The target was a CO2-response secreted protease from the plant order Lamiales, represented by a sequence that may cover a single domain: MNYPSIAVSGLKANESRTVNRTVTNVGEKDLIYTATVEAPASVQVEVVPKKLQFTNNVTKLSFQVTFKLIATSQENLFGSILWSTDRYKVRSPFVVSNA

The site comprised several β-strands and their neighbouring loops, including the target's N-terminal segment. The starting design was an 84-residue minibinder: DDDDEFDENIDIPEDMSYYLKEMSNEPPPLYMDFNPDEFNFSRKQKIKILKKYLKKLKSYAKKSKKFRPVYKEFKRNFKKFKRQ

Predicted complex (target, then binder):
Amino acid sequence: MNYPSIAVSGLKANESRTVNRTVTNVGEKDLIYTATVEAPASVQVEVVPKKLQFTNNVTKLSFQVTFKLIATSQENLFGSILWSTDRYKVRSPFVVSNA
Amino acid sequence: DDDDEFDENIDIPEDMSYYLKEMSNEPPPLYMDFNPDEFNFSRKQKIKILKKYLKKLKSYAKKSKKFRPVYKEFKRNFKKFKRQ
């Protein structure tokens, strides 16, 4: 499990919140990572862009994650974004809590 | 040593403590930044968490030249955070 995690707190029902993350490629050059999301049904999660293309000259890229709370919960809602290549998987966990 | 980096009077939230313990011993191929201000932590909690993360990044930098700039940038930001 790779760190860091994303935390979004104080989210109201049907409210959206967008966070930005910067990623540094410290492995093999010229890799393309594709995002998939694992989340409970009560929170919608969208990652933009879904692909991060690293090159020799581009080692830092950014993406945005938008969280929308569909239904409130008394407990924290956990999930993760999985950035994958054919050979590597990098998990970025997140937690969402309502107001 | 460990006592200097972990003040027993400062509670770290259980989910954060779990994530810190589960960080890989090997340098990952992709490093993601984090912002401790996104978490509802006290300043002392943030400092304790950042110290543990810095130690892990230092270990990664010993095993991978590509992590050296990541470690140096994080160290600079940590020093700035402590001065606030």
């Amino acid at each position: 499990m790779n760190y860091p995690s994303i935390a979004v707190s104080g989210l109201k029902a049907n409210e959206s919140r967008t966070v930005n993350r910067t990623v540094t490629n410290v492995g093999e050059k010229d890799l393309i990572y594709t995002a998939t999301v694992e989340a409970p049904a009560s929170v919608q999660v969208e990652v933009v862009p879904k692909k991060l293309q690293f090159t020799n000259n581009v080692t830092k890229l950014s993406f945005q994650v938008t969280f929308k709370l569909i239904a409130t919960s008394q407990e924290n809602l956990f999930g993760s974004i999985l950035w994958s290549t054919d050979r590597y998987k990098v998990r970025s966990p997140f937690v969402v809590s309502n107001a | 040593d460990d006592d200097d980096e972990f003040d027993e009077n400062i509670d770290i939230p259980e989910d954060m403590s779990y994530y810190l313990k589960e960080m890989s011993n090997e340098p990952p191929p992709l490093y993601m930044d984090f912002n401790p201000d996104e978490f509802n932590f006290s300043r002392k909690q943030k400092i304790k968490i950042l110290k543990k993360y810095l130690k892990k990044l230092k270990s990664y930098a010993k095993k991978s030249k590509k992590f050296r700039p990541v470690y140096k940038e994080f160290k600079r930001n940590f020093k700035k955070f402590k001065r606030q």

Its short strand and flanking residues, P29 to D33, formed backbone hydrogen bonds with target T22, T24, V26 and G27, while its helices touched target Y3, S5, V26 and P93. All structures and binding outcomes described here were computed, not measured. In each round, a script introduced mutations into the best design so far, termed the incumbent.

## Round 1: E22R/L30K/Y53W/F67H

E22R/L30K/Y53W/F67H was predicted to impair binding severely. The variant could not be placed reliably on the target. Binder L30 had occupied a largely hydrophobic pocket formed by target V23, N25, Y33, F54 and V90, so the cost of burying a charged lysine was a plausible cause, although the other mutations may have contributed.

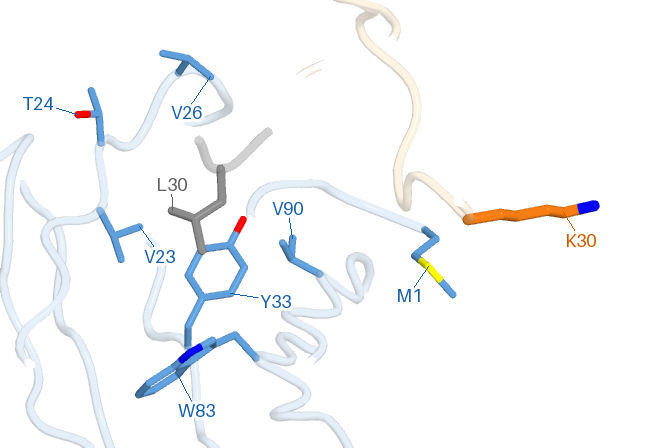
L30K, laid onto the earlier pose near target V23, Y33 and V90, with the old side chain gray, the new one orange and target residues blue. Each close-up shows one of several predicted models, with close polar atoms joined by dashes; a bond that most other predictions lack is treated as absent in the text.

## Round 2: Y19F/P29A

Y19F/P29A left predicted affinity about the same and was not kept. In the binder's first helix, F19 touched target S5 and P93 as tyrosine had. Binder A29 retained the backbone bonds to target V26 and G27 and the contact with Y88, suggesting that neither the tyrosine hydroxyl nor the proline ring was essential.

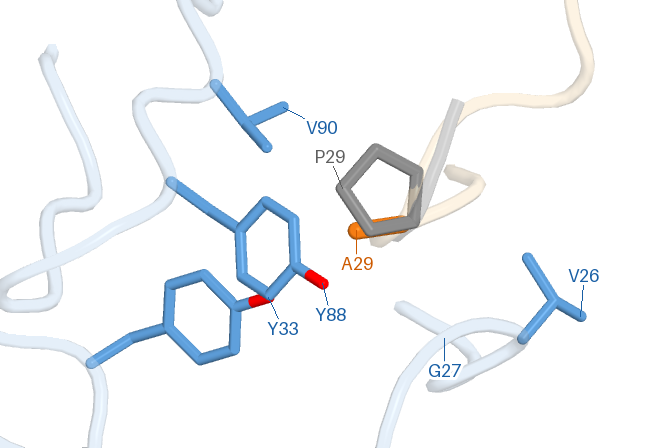
P29A beside target V26, G27 and Y88.

## Round 3: L30R/F67A

With L30R/F67A, predicted affinity was far lower, and no dependable model of the complex emerged. Arginine introduced a charge at the binder's pocket position, while alanine removed the third-helix ring that had rested on target V26. Either loss of hydrophobic packing could have been responsible.

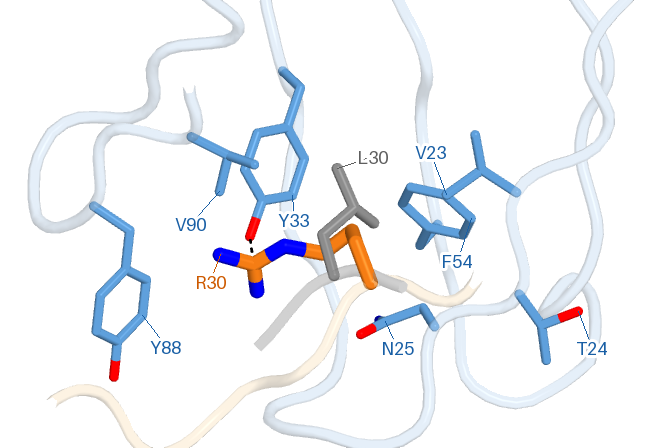
L30R with target V23, Y33, F54 and V90.

## Round 4: D15E/Y19F

D15E/Y19F was expected to make little difference. In the first helix, E15 reached target V95, whereas aspartate had only grazed target F78. Binder F19 added target I6, A7, F94 and V95 to its neighbours. This broader contact brought no evident benefit, and the starting design remained the incumbent.

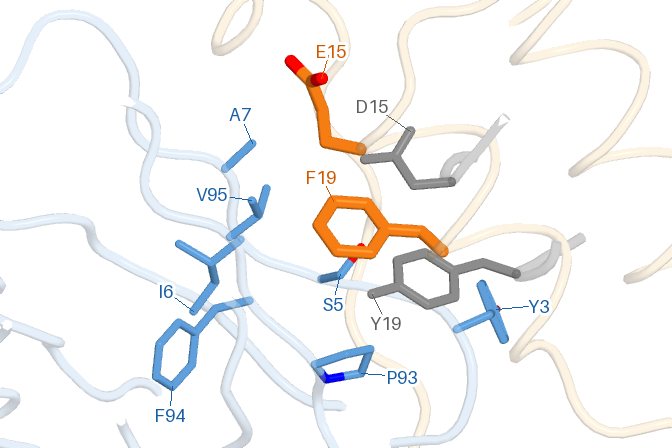
Y19F and D15E with target S5, A7, P93 and V95.

## Round 5: L30E/Y31Q

The strand mutations L30E/Y31Q were expected to hurt greatly, and the binder's placement became uncertain. Binder Y31 had bonded to target T24 through its backbone, which glutamine could also do. Suspicion therefore fell mainly on glutamate, whose carboxylate would be costly to strip of water in the leucine's pocket.

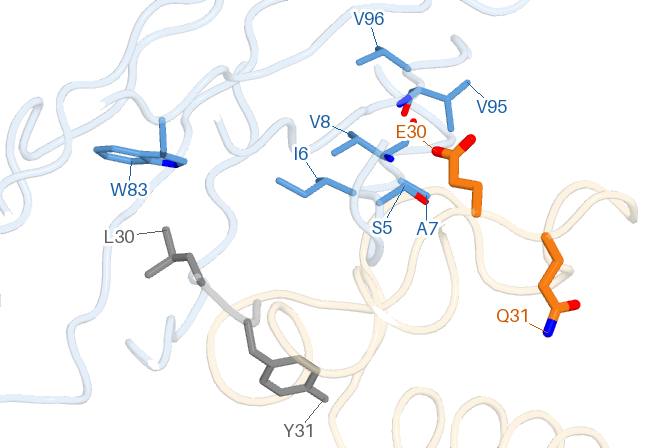
L30E and Y31Q, laid onto the earlier pose, with target S5, I6, A7 and W83.

## Round 6: Y31N/D33E

Predicted affinity was essentially unchanged by Y31N/D33E, which was not carried forward. Binder N31 and E33 preserved the backbone bonds to target T24 and T22, respectively, and E33 also leaned against T22. Pairing through the main chain probably explained why different side chains were tolerated.

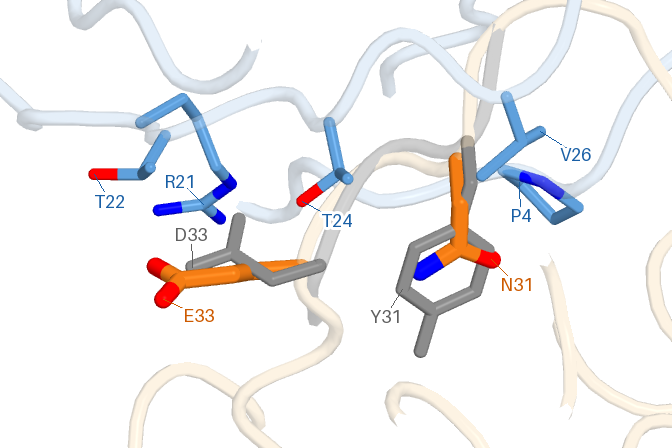
Y31N and D33E alongside target R21, T22 and T24.

## Round 7: E22V/F39L

E22V/F39L was predicted neither to improve nor to impair binding, so the incumbent stood. Binder position 22 lost its marginal contact with target M1, and loop position 39 exchanged target A7 for Y3. One hydrophobic contact may simply have substituted for another.

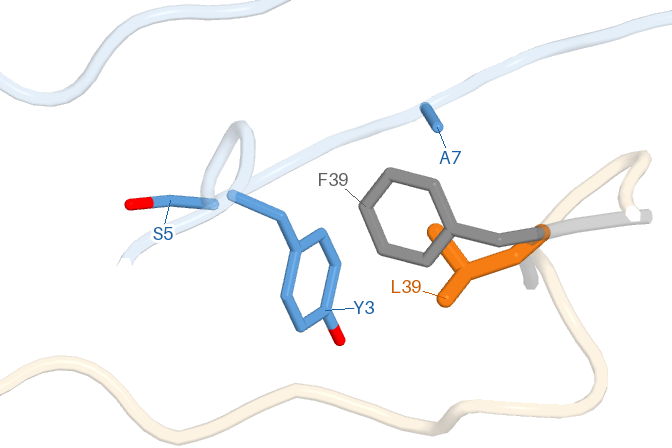
F39L near target Y3, S5 and A7.

## Round 8: E22N/Y53I

E22N/Y53I was predicted to improve binding, and the variant became the incumbent. Binder N22 brushed target M1 as glutamate had, and I53, in the second helix, kept the contact with target Y3. Elsewhere, binder D15 gained a hydrogen bond to target N76. These modest differences did not clearly explain the gain, and neither mutation could be credited alone.

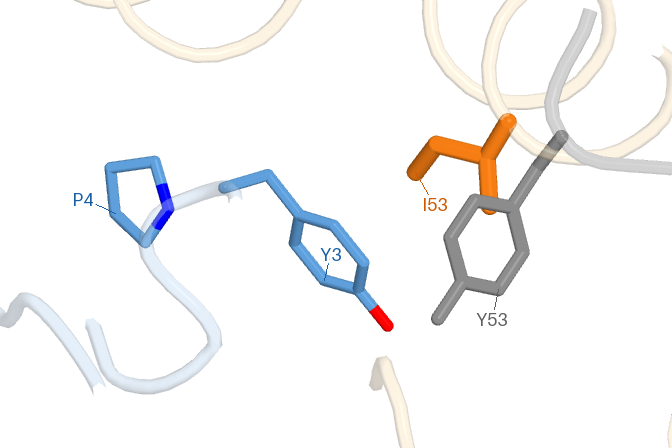
Y53I beside target Y3 and P4.

## Round 9: F6I/M32I

Predicted affinity was higher with F6I/M32I, and both mutations were retained. Binder position 6 had no persistent target contact before or after. In the strand, I32 kept methionine's backbone bond to target Y3 and its packing against R21, V23 and F63, but lost S5 and S92. Binder Y31 gained contact with target Y3, while binder D15 lost its new bond.

Isoleucine's β-branched side chain favours strand conformations and may have steadied this segment, although an indirect effect of F6I could not be excluded.

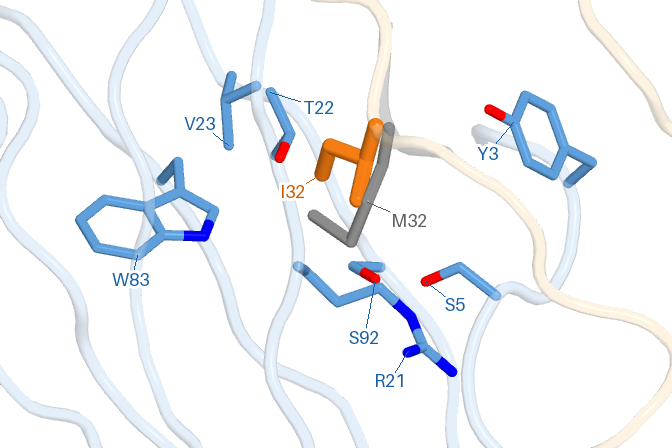
M32I among target Y3, R21, V23 and S92.

## Round 10: N40V/I53F/L57F/F67W

N40V/I53F/L57F/F67W was expected to help, and all four mutations entered the incumbent. Binder I53 had by then lost steady contact with the target, and L57 had none, whereas both phenylalanines reached target Y3. Binder W67 maintained the packing against target V26, and V40 came into glancing contact with target S9. Aromatic packing around Y3 offered a reasonable explanation, though the individual contributions were not separated.

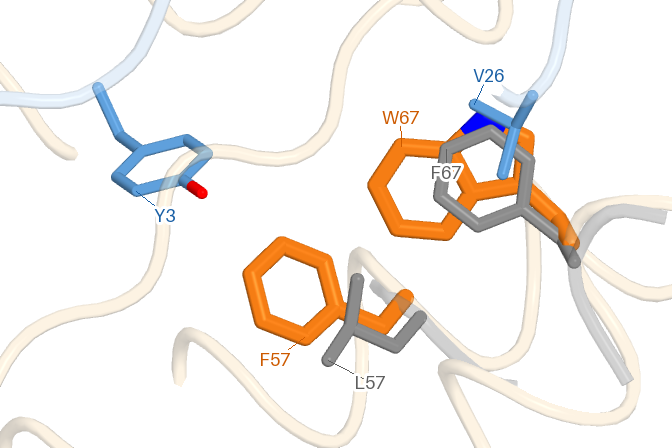
F67W and L57F with target V26 and Y3.

## Round 11: P29A/L30F/I32Q/E38D

P29A/L30F/I32Q/E38D gave a much lower predicted affinity. Binder F30 still occupied the pocket, but the polar Q32 lost target R21 and F63 while bonding to the backbone of target P4. The shorter D38 lost the salt bridge to target R21. Because P29A had been tolerated earlier and kept its backbone bonds, the other mutations were likelier causes.

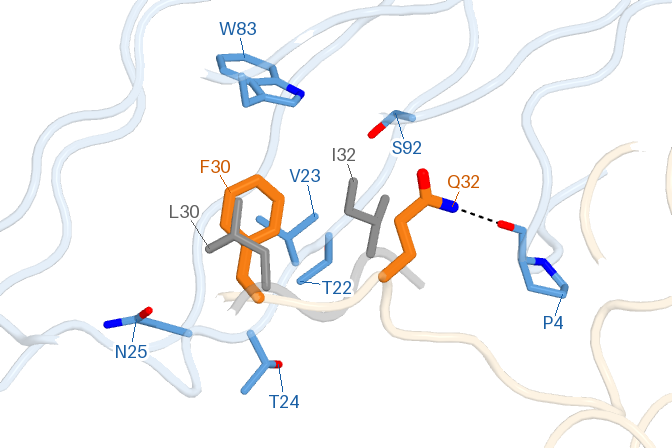
L30F and I32Q with target P4, V23 and W83.

## Round 12: Y19W/N22Y/S24I/P28L

Y19W/N22Y/S24I/P28L, in the first helix and following loop, was predicted to impair binding greatly. Binder W19 traded target M1 for V95, and I24 replaced a backbone bond to target M1 with packing. Binder Y22 engaged target N2, and L28 met target M1 and Y3. The added bulk may have disturbed the fit around the target's N-terminus, but the contacts did not account for so large a loss.

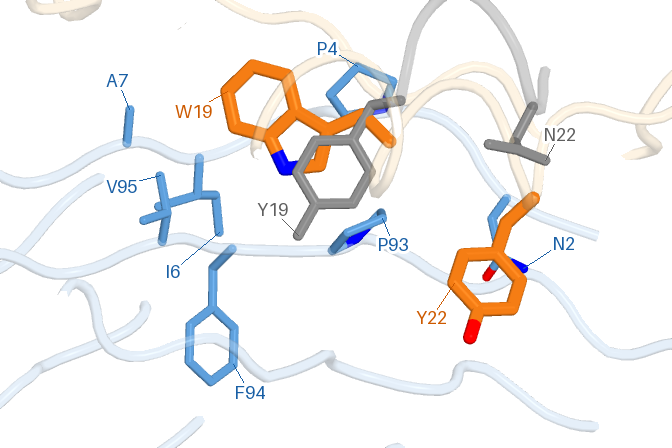
Y19W and N22Y near target N2, P4, P93 and V95.

## Round 13: S24A/I32M

A large drop in predicted affinity followed S24A/I32M. Restoring the binder's methionine added packing against target Y3 and S92 but gave up V23. At binder position 24, the backbone bond moved from target M1 to N2. The result agreed with round 9 in suggesting a preference for isoleucine, although the loss of serine could also have mattered.

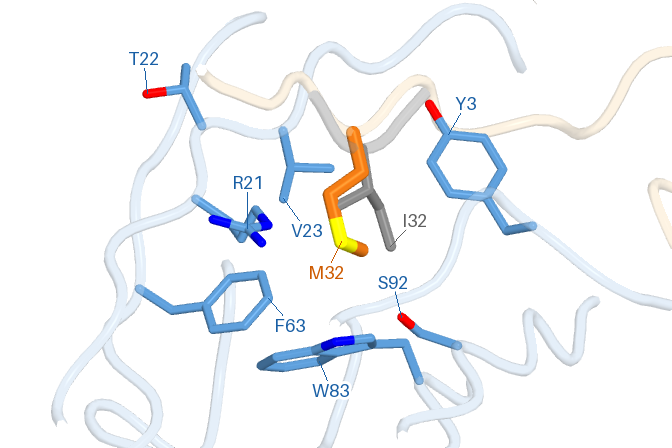
I32M among target Y3, R21, V23, F63 and S92.

## Round 14: N22E/L30Q/Y31F/F39Y

N22E/L30Q/Y31F/F39Y was expected to hurt severely. The binder shifted: Q30 left the pocket and took over P29's backbone bonds to target V26 and G27, while F31 moved in against target V23, Y33, F54 and V90. The strand had apparently slipped by one residue, keeping a hydrophobic group in the pocket. New packing by binder E22 and Y39 did not compensate.

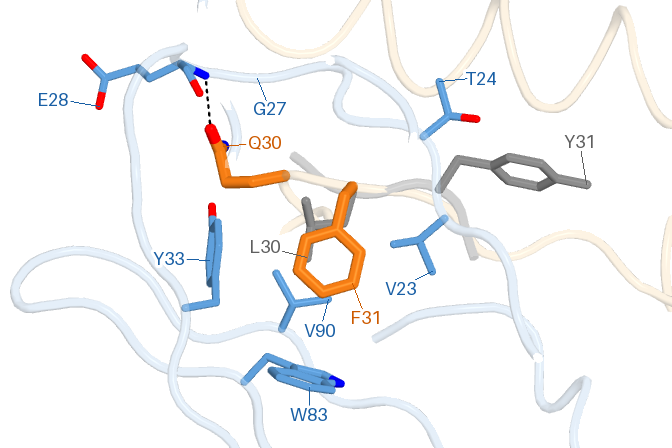
L30Q and Y31F with target V23, G27, Y33 and V90.

## Round 15: P29S/I32D

For P29S/I32D, predicted affinity was far lower than the incumbent's. Binder S29 added a hydrogen bond to target Y33, and D32 formed a salt bridge with target R21 and a hydrogen bond with S92. However, these positions lost their packing against target V90 and F63, respectively. The polar bonds probably failed to repay the cost of placing a charge beside target V23.

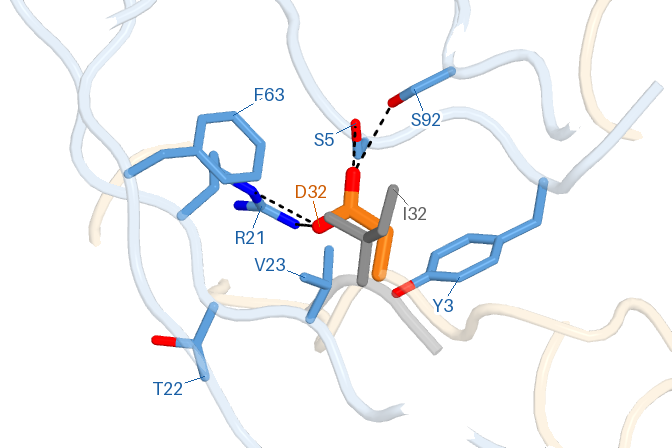
I32D near target R21, V23, F63 and S92.

## Round 16: L30E/K66Y

L30E/K66Y was predicted to impair binding sharply, and no credible bound arrangement was found. Binder K66 had lain against target V26 and bonded to the backbone of G27, interactions that tyrosine might not reproduce. Nevertheless, the outcome matched every earlier variant with a charge at binder position 30.

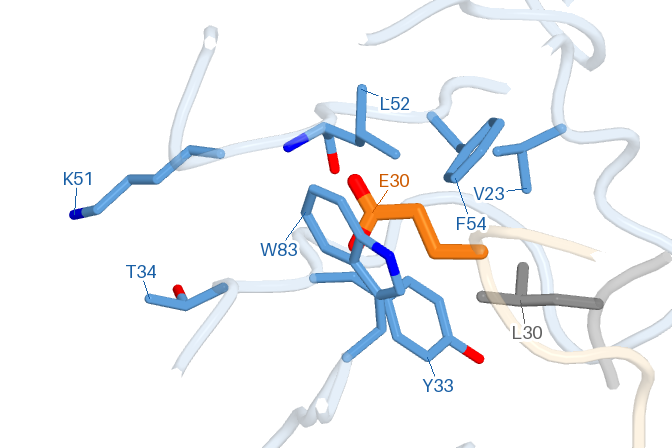
L30E, laid onto the earlier pose, with target V23, Y33, F54 and W83.

## Round 17: I32V/D33S

I32V/D33S was expected to hurt and was not adopted. Binder V32 still touched target R21, V23 and F63 and added a backbone bond to Y3, while S33 reproduced aspartate's interactions with target R21 and T22. The contacts left the decline unexplained, although valine, one carbon smaller, may have filled the space less completely.

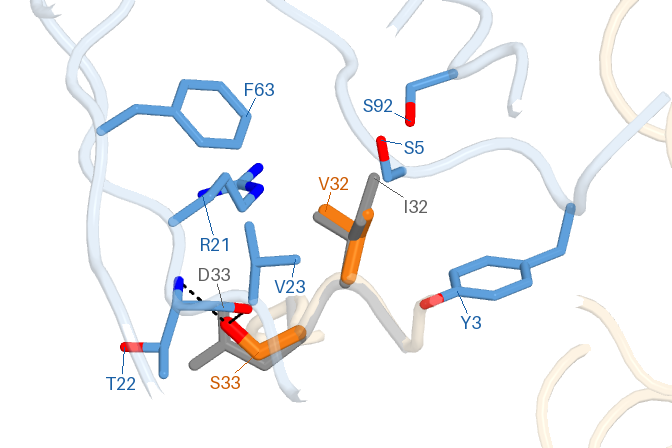
I32V and D33S with target R21, T22, V23 and F63.

## The resulting design and the site's preferences

The best design arose in round 10, and its sequence was: DDDDEIDENIDIPEDMSYYLKNMSNEPPPLYIDFNPDEFVFSRKQKIKILKKFLKKFKSYAKKSKKWRPVYKEFKRNFKKFKRQ

It differed from the start by F6I/E22N/M32I/N40V/Y53F/L57F/F67W. Its predicted affinity was far higher, and its interface was modelled with confidence.

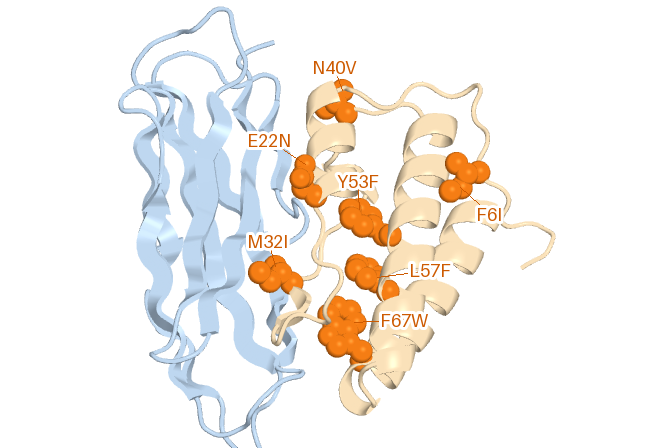
The final complex, with the target pale blue, the binder pale orange and side chains that differ from the start as orange spheres.

The predictions favoured a binder strand paired with the target backbone between T22 and G27 and anchored by two hydrophobic side chains. Leucine at binder position 30 suited the pocket around target V23, Y33, F54 and V90, and isoleucine at position 32 suited the surface of target R21, V23 and F63. Binder positions 29, 31 and 33, which bonded largely through the backbone, accepted alanine, asparagine and glutamate, respectively.

Around this strand, the favoured design placed aromatic residues at binder positions 53 and 57 against target Y3, at 67 against target V26 and at 19 against target P93, where tyrosine and phenylalanine appeared comparable. It also retained binder S24 beside target M1 and the salt bridge from binder E38 to target R21.

The predictions argued most consistently against charged or polar residues at binder positions 30 and 32. Variants with methionine or valine at 32, or with several bulkier residues facing the target's N-terminus, also fared worse. Since every round combined mutations, these preferences remained inferences, but they pointed to well-fitted hydrophobic anchors on an undisturbed strand as the features to preserve.